# Substitutions in a minibinder against elongation factor P

The target was elongation factor P, a translation factor, from an Elusimicrobiota bacterium.

Target sequence: MTVLSTELREGDIVKVDGVNFKVVSANLHTGGGKTGAMVHAKLRSLDTGHAVEKRLATTERLEKLDTERVEVQFLYEEGENLVFMNNQTYDQLQLKSASIGAAKPFLKEGAGITIHLYQDKPIAVDFPQEAELKVTSTGAGLRGDSTFKEAVLENGVTVMVPQFIKEGDRVRINVETKEFMDRVADKAGAAKQVYKPPEKPKTKDAKQ

Starting binder, 78 residues: MSLEETLRRLEEAIRRAKASDSARDRRIGKAFERVYRLKKKEMKKELKAGGKKKKIRSRYARYFYKLRIFLLEALGLI

Here is the predicted structure of the unmutated complex.
């Protein structure tokens, strides 16, 4: 079916000039100049995994593929293919590893992933925007007065994290930008721990 | 086949793959070990949460049976 550029949503699968893309983002810029409002779309090719940016008129229409989502589990990678198992049918599914692009280092065996089917064929991974990973090493001395420092995660990716992050902590990272989002609570799915200053300023003066 | 026998056979297949002379087979064995550990942990949580244990055990037996078949196929043994 066709949709207006303003109707694009993250995760949609669109065909542009014979190439299938996954919509990474689509933002309306109202513009203050001569061009008027435009949609800025970041698209990832499902063939190559490369991202492109396109500026689309608000009246422009695109072909959107009507896909079915299925829950699968990643088993292993071999050659250029990722091998999955459907959680309900136990059928084996395969996709080219290029189709997930920069998200590949965040894919871990056993991970629950959603795959898009088009005409019963897998065409895209609906990879989560966030990943939870354990910090395997981090130093404190490289940026002693900085709010951020380098940390190496269990998948080998290096990210910038706040100074309070230590080896063994689990962190939530934005997959596309590699930005730190927060620290994951230690056990039993406990809620995120956010630093909060002490609330007892009146006891501050009691000892002085 | 019982859940316990299914798990035993899958564990044996993983162990043999990880001990293989083939670097490829060892890599695949490690990958399936990670999948197995995660799914087994999920199964244990579901069994502890209550519900119909017989139905849960049957569903996981089918899952682990299929997982073992895929492992053997990946290793070229079937």
């Amino acid at each position: 079916m066709t949709v207006l550029s303003t109707e694009l949503r993250e995760g949609d699968i669109v065909k542009v000039d014979g190439v299938n893309f996954k919509v990474v983002s689509a933002n309306l810029h109202t513009g203050g100049g001569k061009t008027g409002a435009m949609v800025h779309a970041k698209l990832r090719s499902l063939d190559t995994g490369h991202a492109v940016e396109k500026r689309l008129a608000t009246t422009e229409r695109l072909e959107k593929l009507d896909t079915e989502r299925v829950e699968v589990q990643f088993l292993y990678e071999e050659g250029e293919n990722l091998v999955f198992m459907n959680n309900q049918t136990y059928d084996q599914l395969q996709l080219k590893s290029a189709s997930i692009g920069a998200a590949k280092p965040f894919l871990k065996e056993g991970a629950g992933i959603t795959i898009h089917l088009y005409q019963d064929k897998p065409i895209a991974v609906d990879f989560p925007q966030e990943a939870e990973l354990k910090v395997t090493s981090t130093g404190a001395g490289l940026r002693g007065d900085s709010t951020f420092k380098e940390a190496v995660l269990e998948n080998g990716v290096t990210v910038m994290v706040p100074q309070f992050i230590k080896e063994g902590d689990r962190v939530r990272i934005n997959v596309e930008t590699k930005e730190f989002m927060d620290r994951v609570a230690d056990k039993a799915g406990a809620a995120k721990q956010v630093y909060k200053p002490p609330e007892k300023p009146k006891t501050k003066d009691a000892k002085q | 086949m019982s859940l316990e026998e299914t798990l035993r056979r899958l564990e044996e297949a993983i162990r043999r793959a990880k001990a293989s002379d083939s670097a490829r087979d060892r890599r695949i064995g490690k990958a399936f070990e990670r999948v197995y550990r995660l799914k087994k942990k999920e199964m244990k949580k579901e069994l502890k949460a209550g519900g119909k244990k017989k139905k849960i055990r049957s569903r996981y037996a089918r899952y682990f049976y299929k997982l073992r078949i895929f492992l053997l196929e990946a290793l070229g043994l079937i």

The site comprised target strand residues Gln73 to Glu78, Met85 and Tyr90 to Gln92, plus a patch around helical Glu109. The binder faced it with helices 2 and 3. Below, residues not marked as the target's belong to the binder. All structures and binding changes were computed, not measured. Each variant was built on the incumbent, the best design so far.

## 1. Position 35

Valine 35 to asparagine replaced a helix 2 residue nestled against target Leu75, Glu109 and Gly110. Predicted affinity: a steep decline from the incumbent. No reliable pose emerged, but a polar amide probably suited this nonpolar contact poorly.

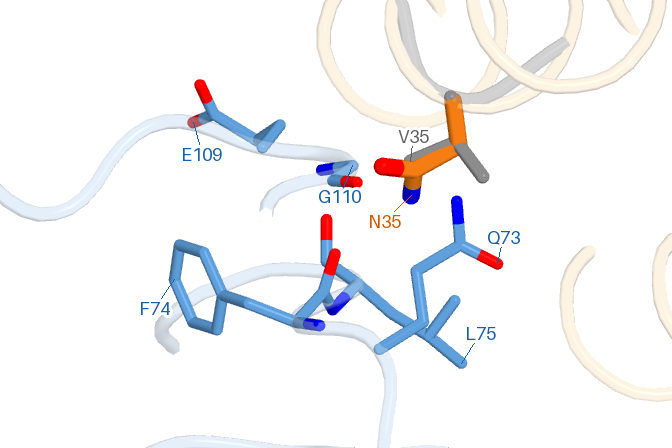
Valine 35 (gray) to asparagine (orange), overlaid on the earlier pose, with target Leu75, Glu109 and Gly110 (blue). Throughout, dashed lines are the polar contacts of just the one model drawn; the discussion ignores those that don't recur across predictions.

## 2. Positions 31, 34, 35 and 38

Alanine 31 to isoleucine, arginine 34 to tyrosine, valine 35 to phenylalanine and leucine 38 to arginine altered the face covering target Leu75, Glu109 and Gly110. Judged against the incumbent, the modelled hold was far looser. The binder could not be placed confidently. Crowding or removal of Arg34's salt bridge to target Glu109 may have contributed.

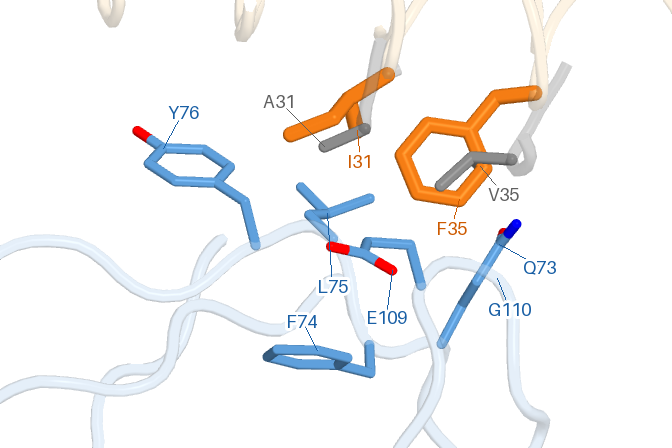
Valine 35 to phenylalanine and alanine 31 to isoleucine, with target Leu75, Tyr76 and Glu109.

## 3. Positions 38, 39, 63 and 74

This variant combined leucine 38 to glycine, lysine 39 to asparagine, tyrosine 63 to asparagine and alanine 74 to isoleucine. Tyr63 had hydrogen-bonded to target Gln73 and touched target Met85 and Tyr90; the others lay by target Gly110, Gln73 and Tyr76, respectively. Much predicted affinity was lost. Without a dependable pose, the cause remained unresolved.

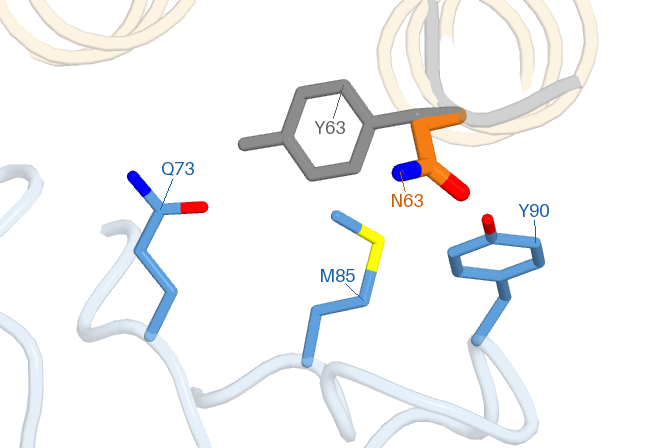
Tyrosine 63 to asparagine, overlaid on the earlier pose, with target Gln73, Met85 and Tyr90.

## 4. Positions 35, 54, 63 and 70

Valine 35 to leucine, lysine 54 to glycine and tyrosine 63 to phenylalanine accompanied phenylalanine 70 to asparagine. From helix 3, Phe70 had spanned target Leu75, Met85, Tyr90 and Gln92. Expected affinity: a decline from the incumbent. Asn70 hydrogen-bonded to the target's Gln92 and Tyr90 backbone, but neither it nor Leu35 packed against target Leu75, possibly outweighing those bonds.

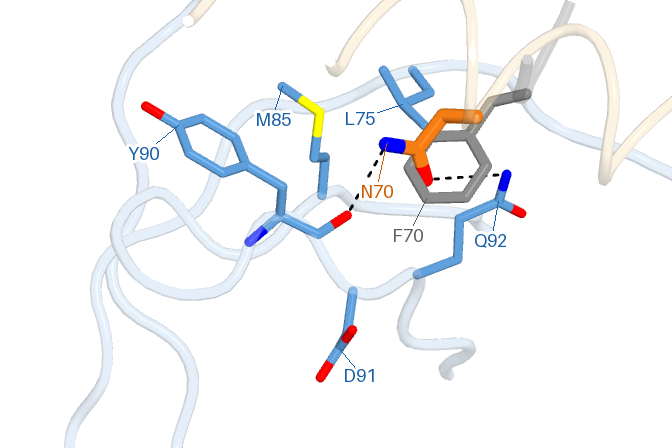
Phenylalanine 70 to asparagine, with target Met85, Tyr90 and Gln92.

## 5. Position 62

Arginine 62 to lysine changed a helix 3 residue resting on target Tyr90. The computed hold was about as firm as the incumbent's. Lysine kept the contact, suggesting that either long, positive side chain served.

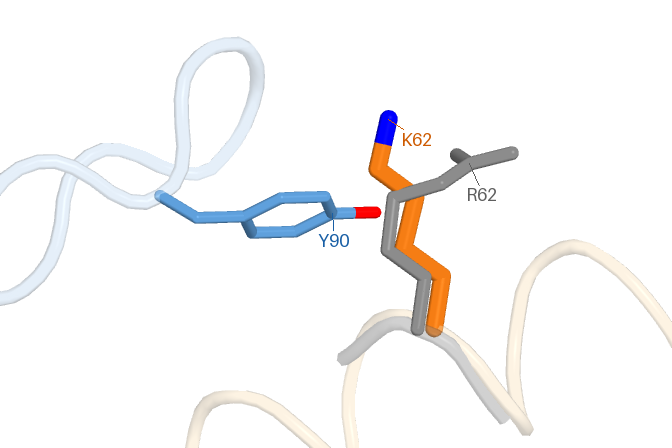
Arginine 62 to lysine, with target Tyr90.

## 6. Position 31

Alanine 31 to lysine lengthened a helix 2 side chain touching target Glu109. As a result, predicted affinity fell sharply. No trustworthy pose remained; despite the nearby negative charge, lysine probably lacked room.

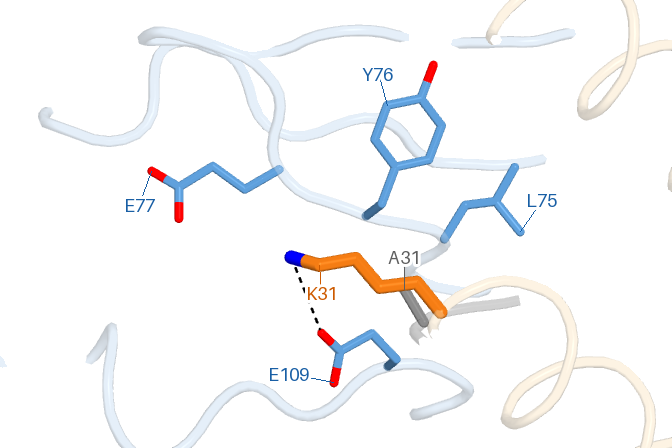
Alanine 31 to lysine, with target Tyr76 and Glu109.

## 7. Position 31

Alanine 31 to asparagine put a neutral amide at that same contact with target Glu109. Modelled affinity: a large decline from the incumbent. Asn31 touched target Tyr76 and Glu109, and Phe32 reached target Leu75. These added contacts did not explain the loss, though both replacements suggested a need for something small.

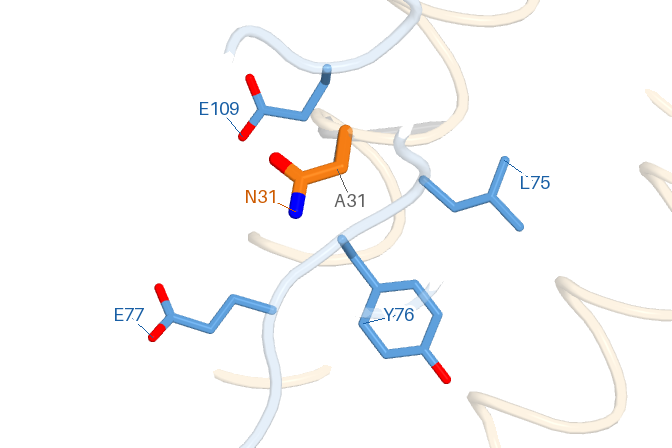
Alanine 31 to asparagine, with target Tyr76 and Glu109.

## 8. Position 28

Isoleucine 28 to valine trimmed a helix 2 contact with target Tyr76. Against the incumbent, the predicted hold was essentially unchanged. Valine still reached the ring, which apparently sufficed, although Arg27 lost its hydrogen bond to the target's Glu77 backbone.

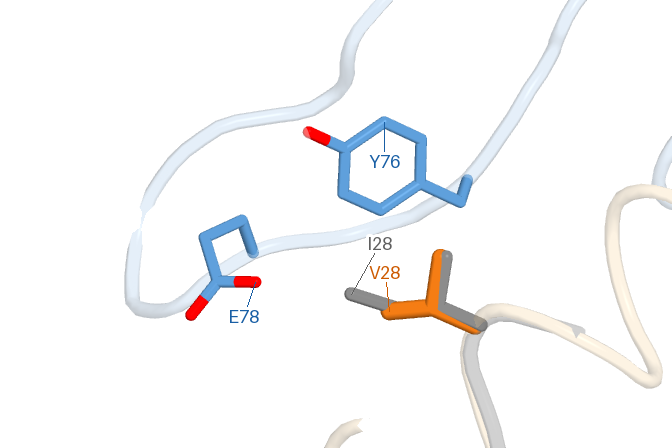
Isoleucine 28 to valine, with target Tyr76 and Glu78.

## 9. Positions 24, 34, 38 and 70

Arginine 24 to isoleucine and arginine 34 to methionine came with leucine 38 to methionine and phenylalanine 70 to valine. The arginines had formed salt bridges to target Glu78 and Glu109, respectively. Computed affinity was lost. Both bridges vanished and Val70 fell short of target Met85 and Tyr90, either of which could have mattered.

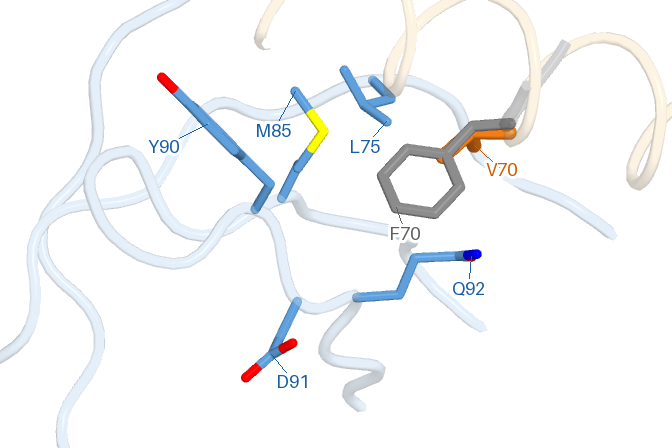
Phenylalanine 70 to valine, with target Leu75 and Gln92.

## 10. Position 70

Phenylalanine 70 to arginine replaced the ring lying across target Leu75, Met85, Tyr90 and Gln92. Predicted affinity: an improvement, making this the incumbent. Arg70 still touched target Leu75 and hydrogen-bonded to the target's Tyr90 backbone, while Phe32 gained packing against target Leu75. Combining packing with a hydrogen-bond donor probably suited this exposed stretch of strand.

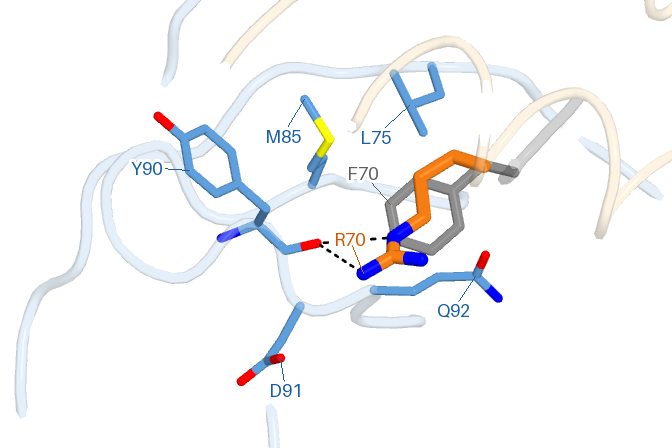
Phenylalanine 70 to arginine, with target Leu75 and Tyr90.

## 11. Positions 7, 63, 66 and 70

Leucine 7 to lysine, away from the interface, joined tyrosine 63 to phenylalanine, lysine 66 to phenylalanine and arginine 70 to histidine, at three positions contacting target Tyr90. Judged against the incumbent, the modelled hold was firmer, and all four were carried forward.

Phe63 and Phe66 both met target Tyr90. His70 kept the backbone bond while touching target Leu75, Met85 and Gln92. Helix 2 lost packing against target Glu109, with Arg34 now bonded to the target's Leu75 backbone. Aromatic packing plausibly helped, but no substitution was isolated.

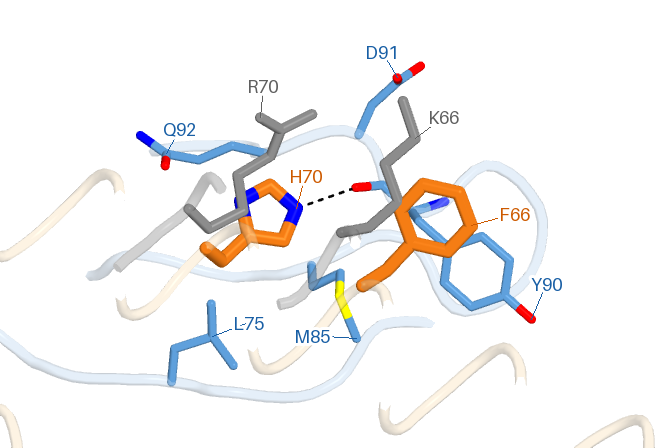
Arginine 70 to histidine and lysine 66 to phenylalanine, with target Met85, Tyr90 and Gln92.

## 12. Position 74

Alanine 74 to glutamine enlarged a helix 3 contact with target Tyr76. As a result, expected affinity dropped. Gln74 hydrogen-bonded to that tyrosine, perhaps too little return for confining a long, polar side chain.

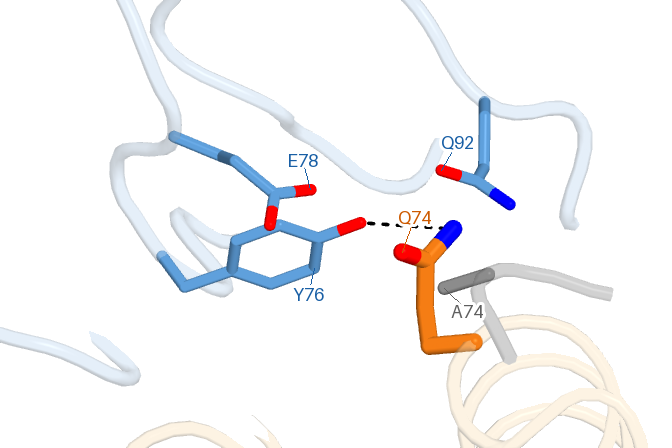
Alanine 74 to glutamine, with target Tyr76.

## 13. Positions 34, 42, 45 and 66

This variant carried arginine 34 to leucine, glutamate 42 to glutamine, lysine 45 to arginine and phenylalanine 66 to leucine. Arg34 had engaged target Leu75 and Lys108, and Phe66 target Tyr90; the others had no lasting contacts. Computed affinity: a steep decline from the incumbent. Leu34 could not supply the backbone bond, Val35 left target Leu75, and Leu66 met target Tyr90 without a ring. Any of these might have contributed.

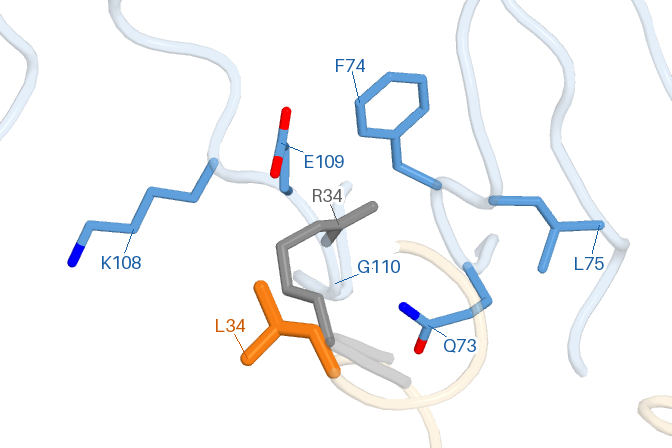
Arginine 34 to leucine, with target Leu75, Lys108 and Glu109.

## 14. Positions 28, 39, 42 and 70

Isoleucine 28 to valine, lysine 39 to arginine, glutamate 42 to leucine and histidine 70 to methionine altered, among others, the contacts with target Tyr76 and Tyr90. The predicted hold was far looser than the incumbent's. The binder docked differently, with Val28 on target Tyr90 and Met70 on target Gln73. Methionine's inability to replace histidine's hydrogen bond was one possible cause.

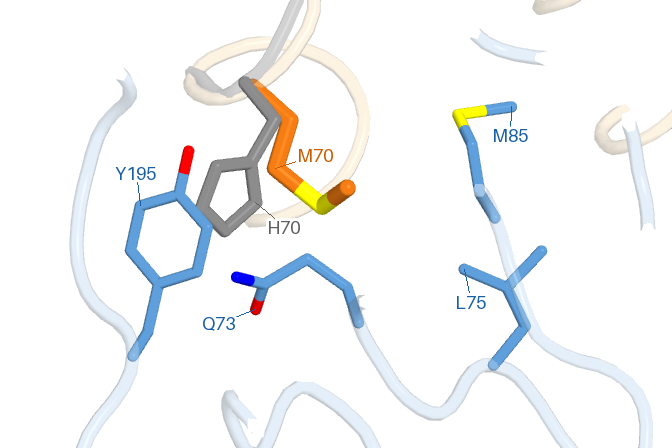
Histidine 70 to methionine, the old binder overlaid on the new pose, with target Gln73, Leu75 and Met85.

## 15. Position 53

Lysine 53 to arginine changed a helix 3 residue without persistent target contact. Modelled affinity was neither appreciably gained nor lost. Arginine likewise stayed off the interface.

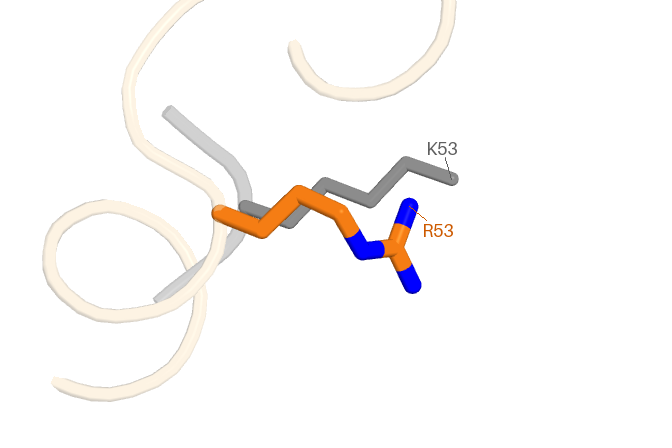
Lysine 53 to arginine, with no target residue near enough to draw.

## 16. Positions 38, 39, 60 and 70

Leucine 38 to valine, lysine 39 to asparagine and tyrosine 60 to tryptophan changed residues with little or no contact, while histidine 70 to asparagine replaced the partner of the target's Tyr90 backbone. Expected affinity: no real departure from the incumbent, which was retained. In a shifted pose, Asn70 preserved that hydrogen bond and added bonds to target Gln92, suggesting that it could stand in for histidine here.

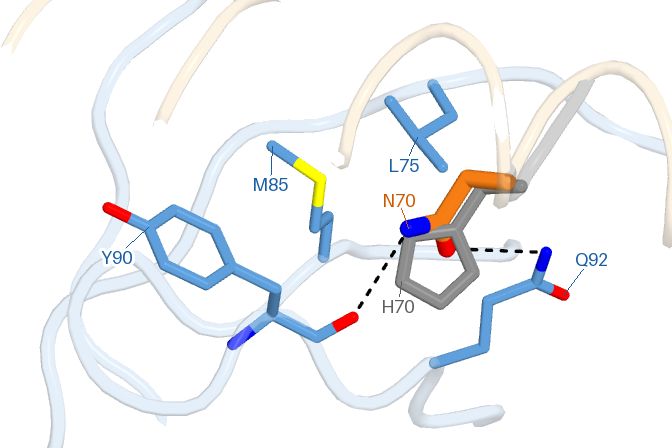
Histidine 70 to asparagine, the old binder overlaid on the new pose, with target Tyr90 and Gln92.

## 17. Position 35

Valine 35 to phenylalanine enlarged the residue touching target Gln73 and Leu75. Judged against the incumbent, the computed hold was much looser. Phe35 additionally reached target Phe74 and Gly110, so lost contact was no explanation. Its bulk may have disturbed the seating of helix 2.

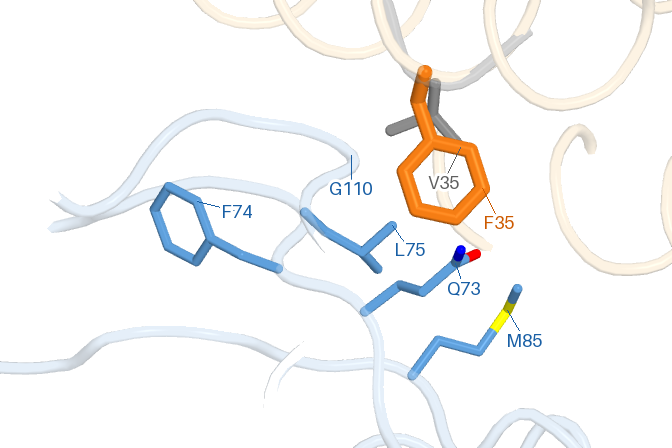
Valine 35 to phenylalanine, the old binder overlaid on the new pose, with target Phe74, Leu75 and Gly110.

## 18. Position 74

Alanine 74 to valine added branching beside target Tyr76. Predicted affinity stayed about level, and the incumbent stood. Val74 kept the contact, suggesting room for a compact nonpolar group. His70 lost touch with target Leu75, as in variant 12, so that loss alone probably did not explain the earlier decline.

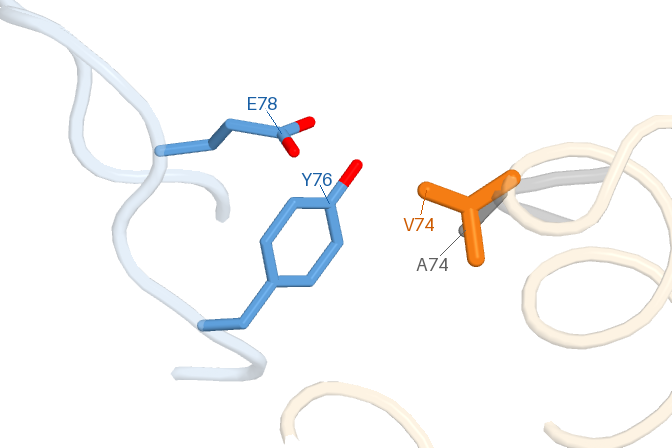
Alanine 74 to valine, with target Tyr76.

## What the target wants from a binder

Variant 11 was the best design, predicted to bind far better than the start.

Final sequence: MSLEETKRRLEEAIRRAKASDSARDRRIGKAFERVYRLKKKEMKKELKAGGKKKKIRSRYARFFYFLRIHLLEALGLI

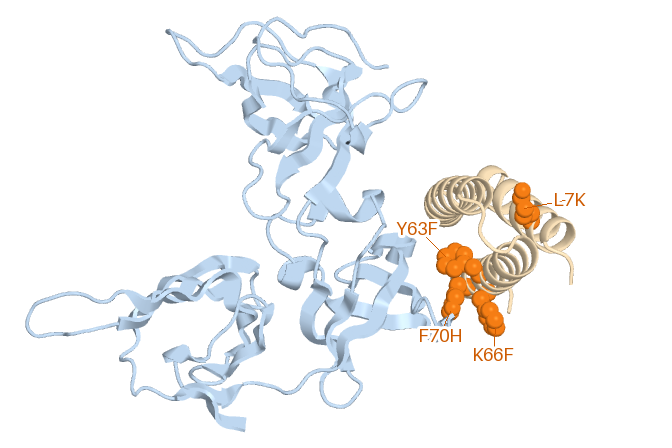
The final complex, target pale blue and binder pale orange, with side chains differing from the start as orange spheres.

On helix 3, the predictions favored a residue at 70 that both packed against target Leu75 and hydrogen-bonded to the target's Tyr90 backbone, as histidine, arginine and, in one background, asparagine did. Phenylalanines at 63 and 66 suited target Tyr90, though they were favored only as part of a group. Position 74 accepted alanine or valine better than glutamine.

On helix 2, they favored alanine at 31 and valine at 35, with nonpolar residues at 28 and 32 covering target Tyr76. Keeping arginines 24 and 34 was supported only by combined substitutions. The clearest things to avoid were larger polar residues at 31 and a polar or bulky residue at 35, even when they added contacts.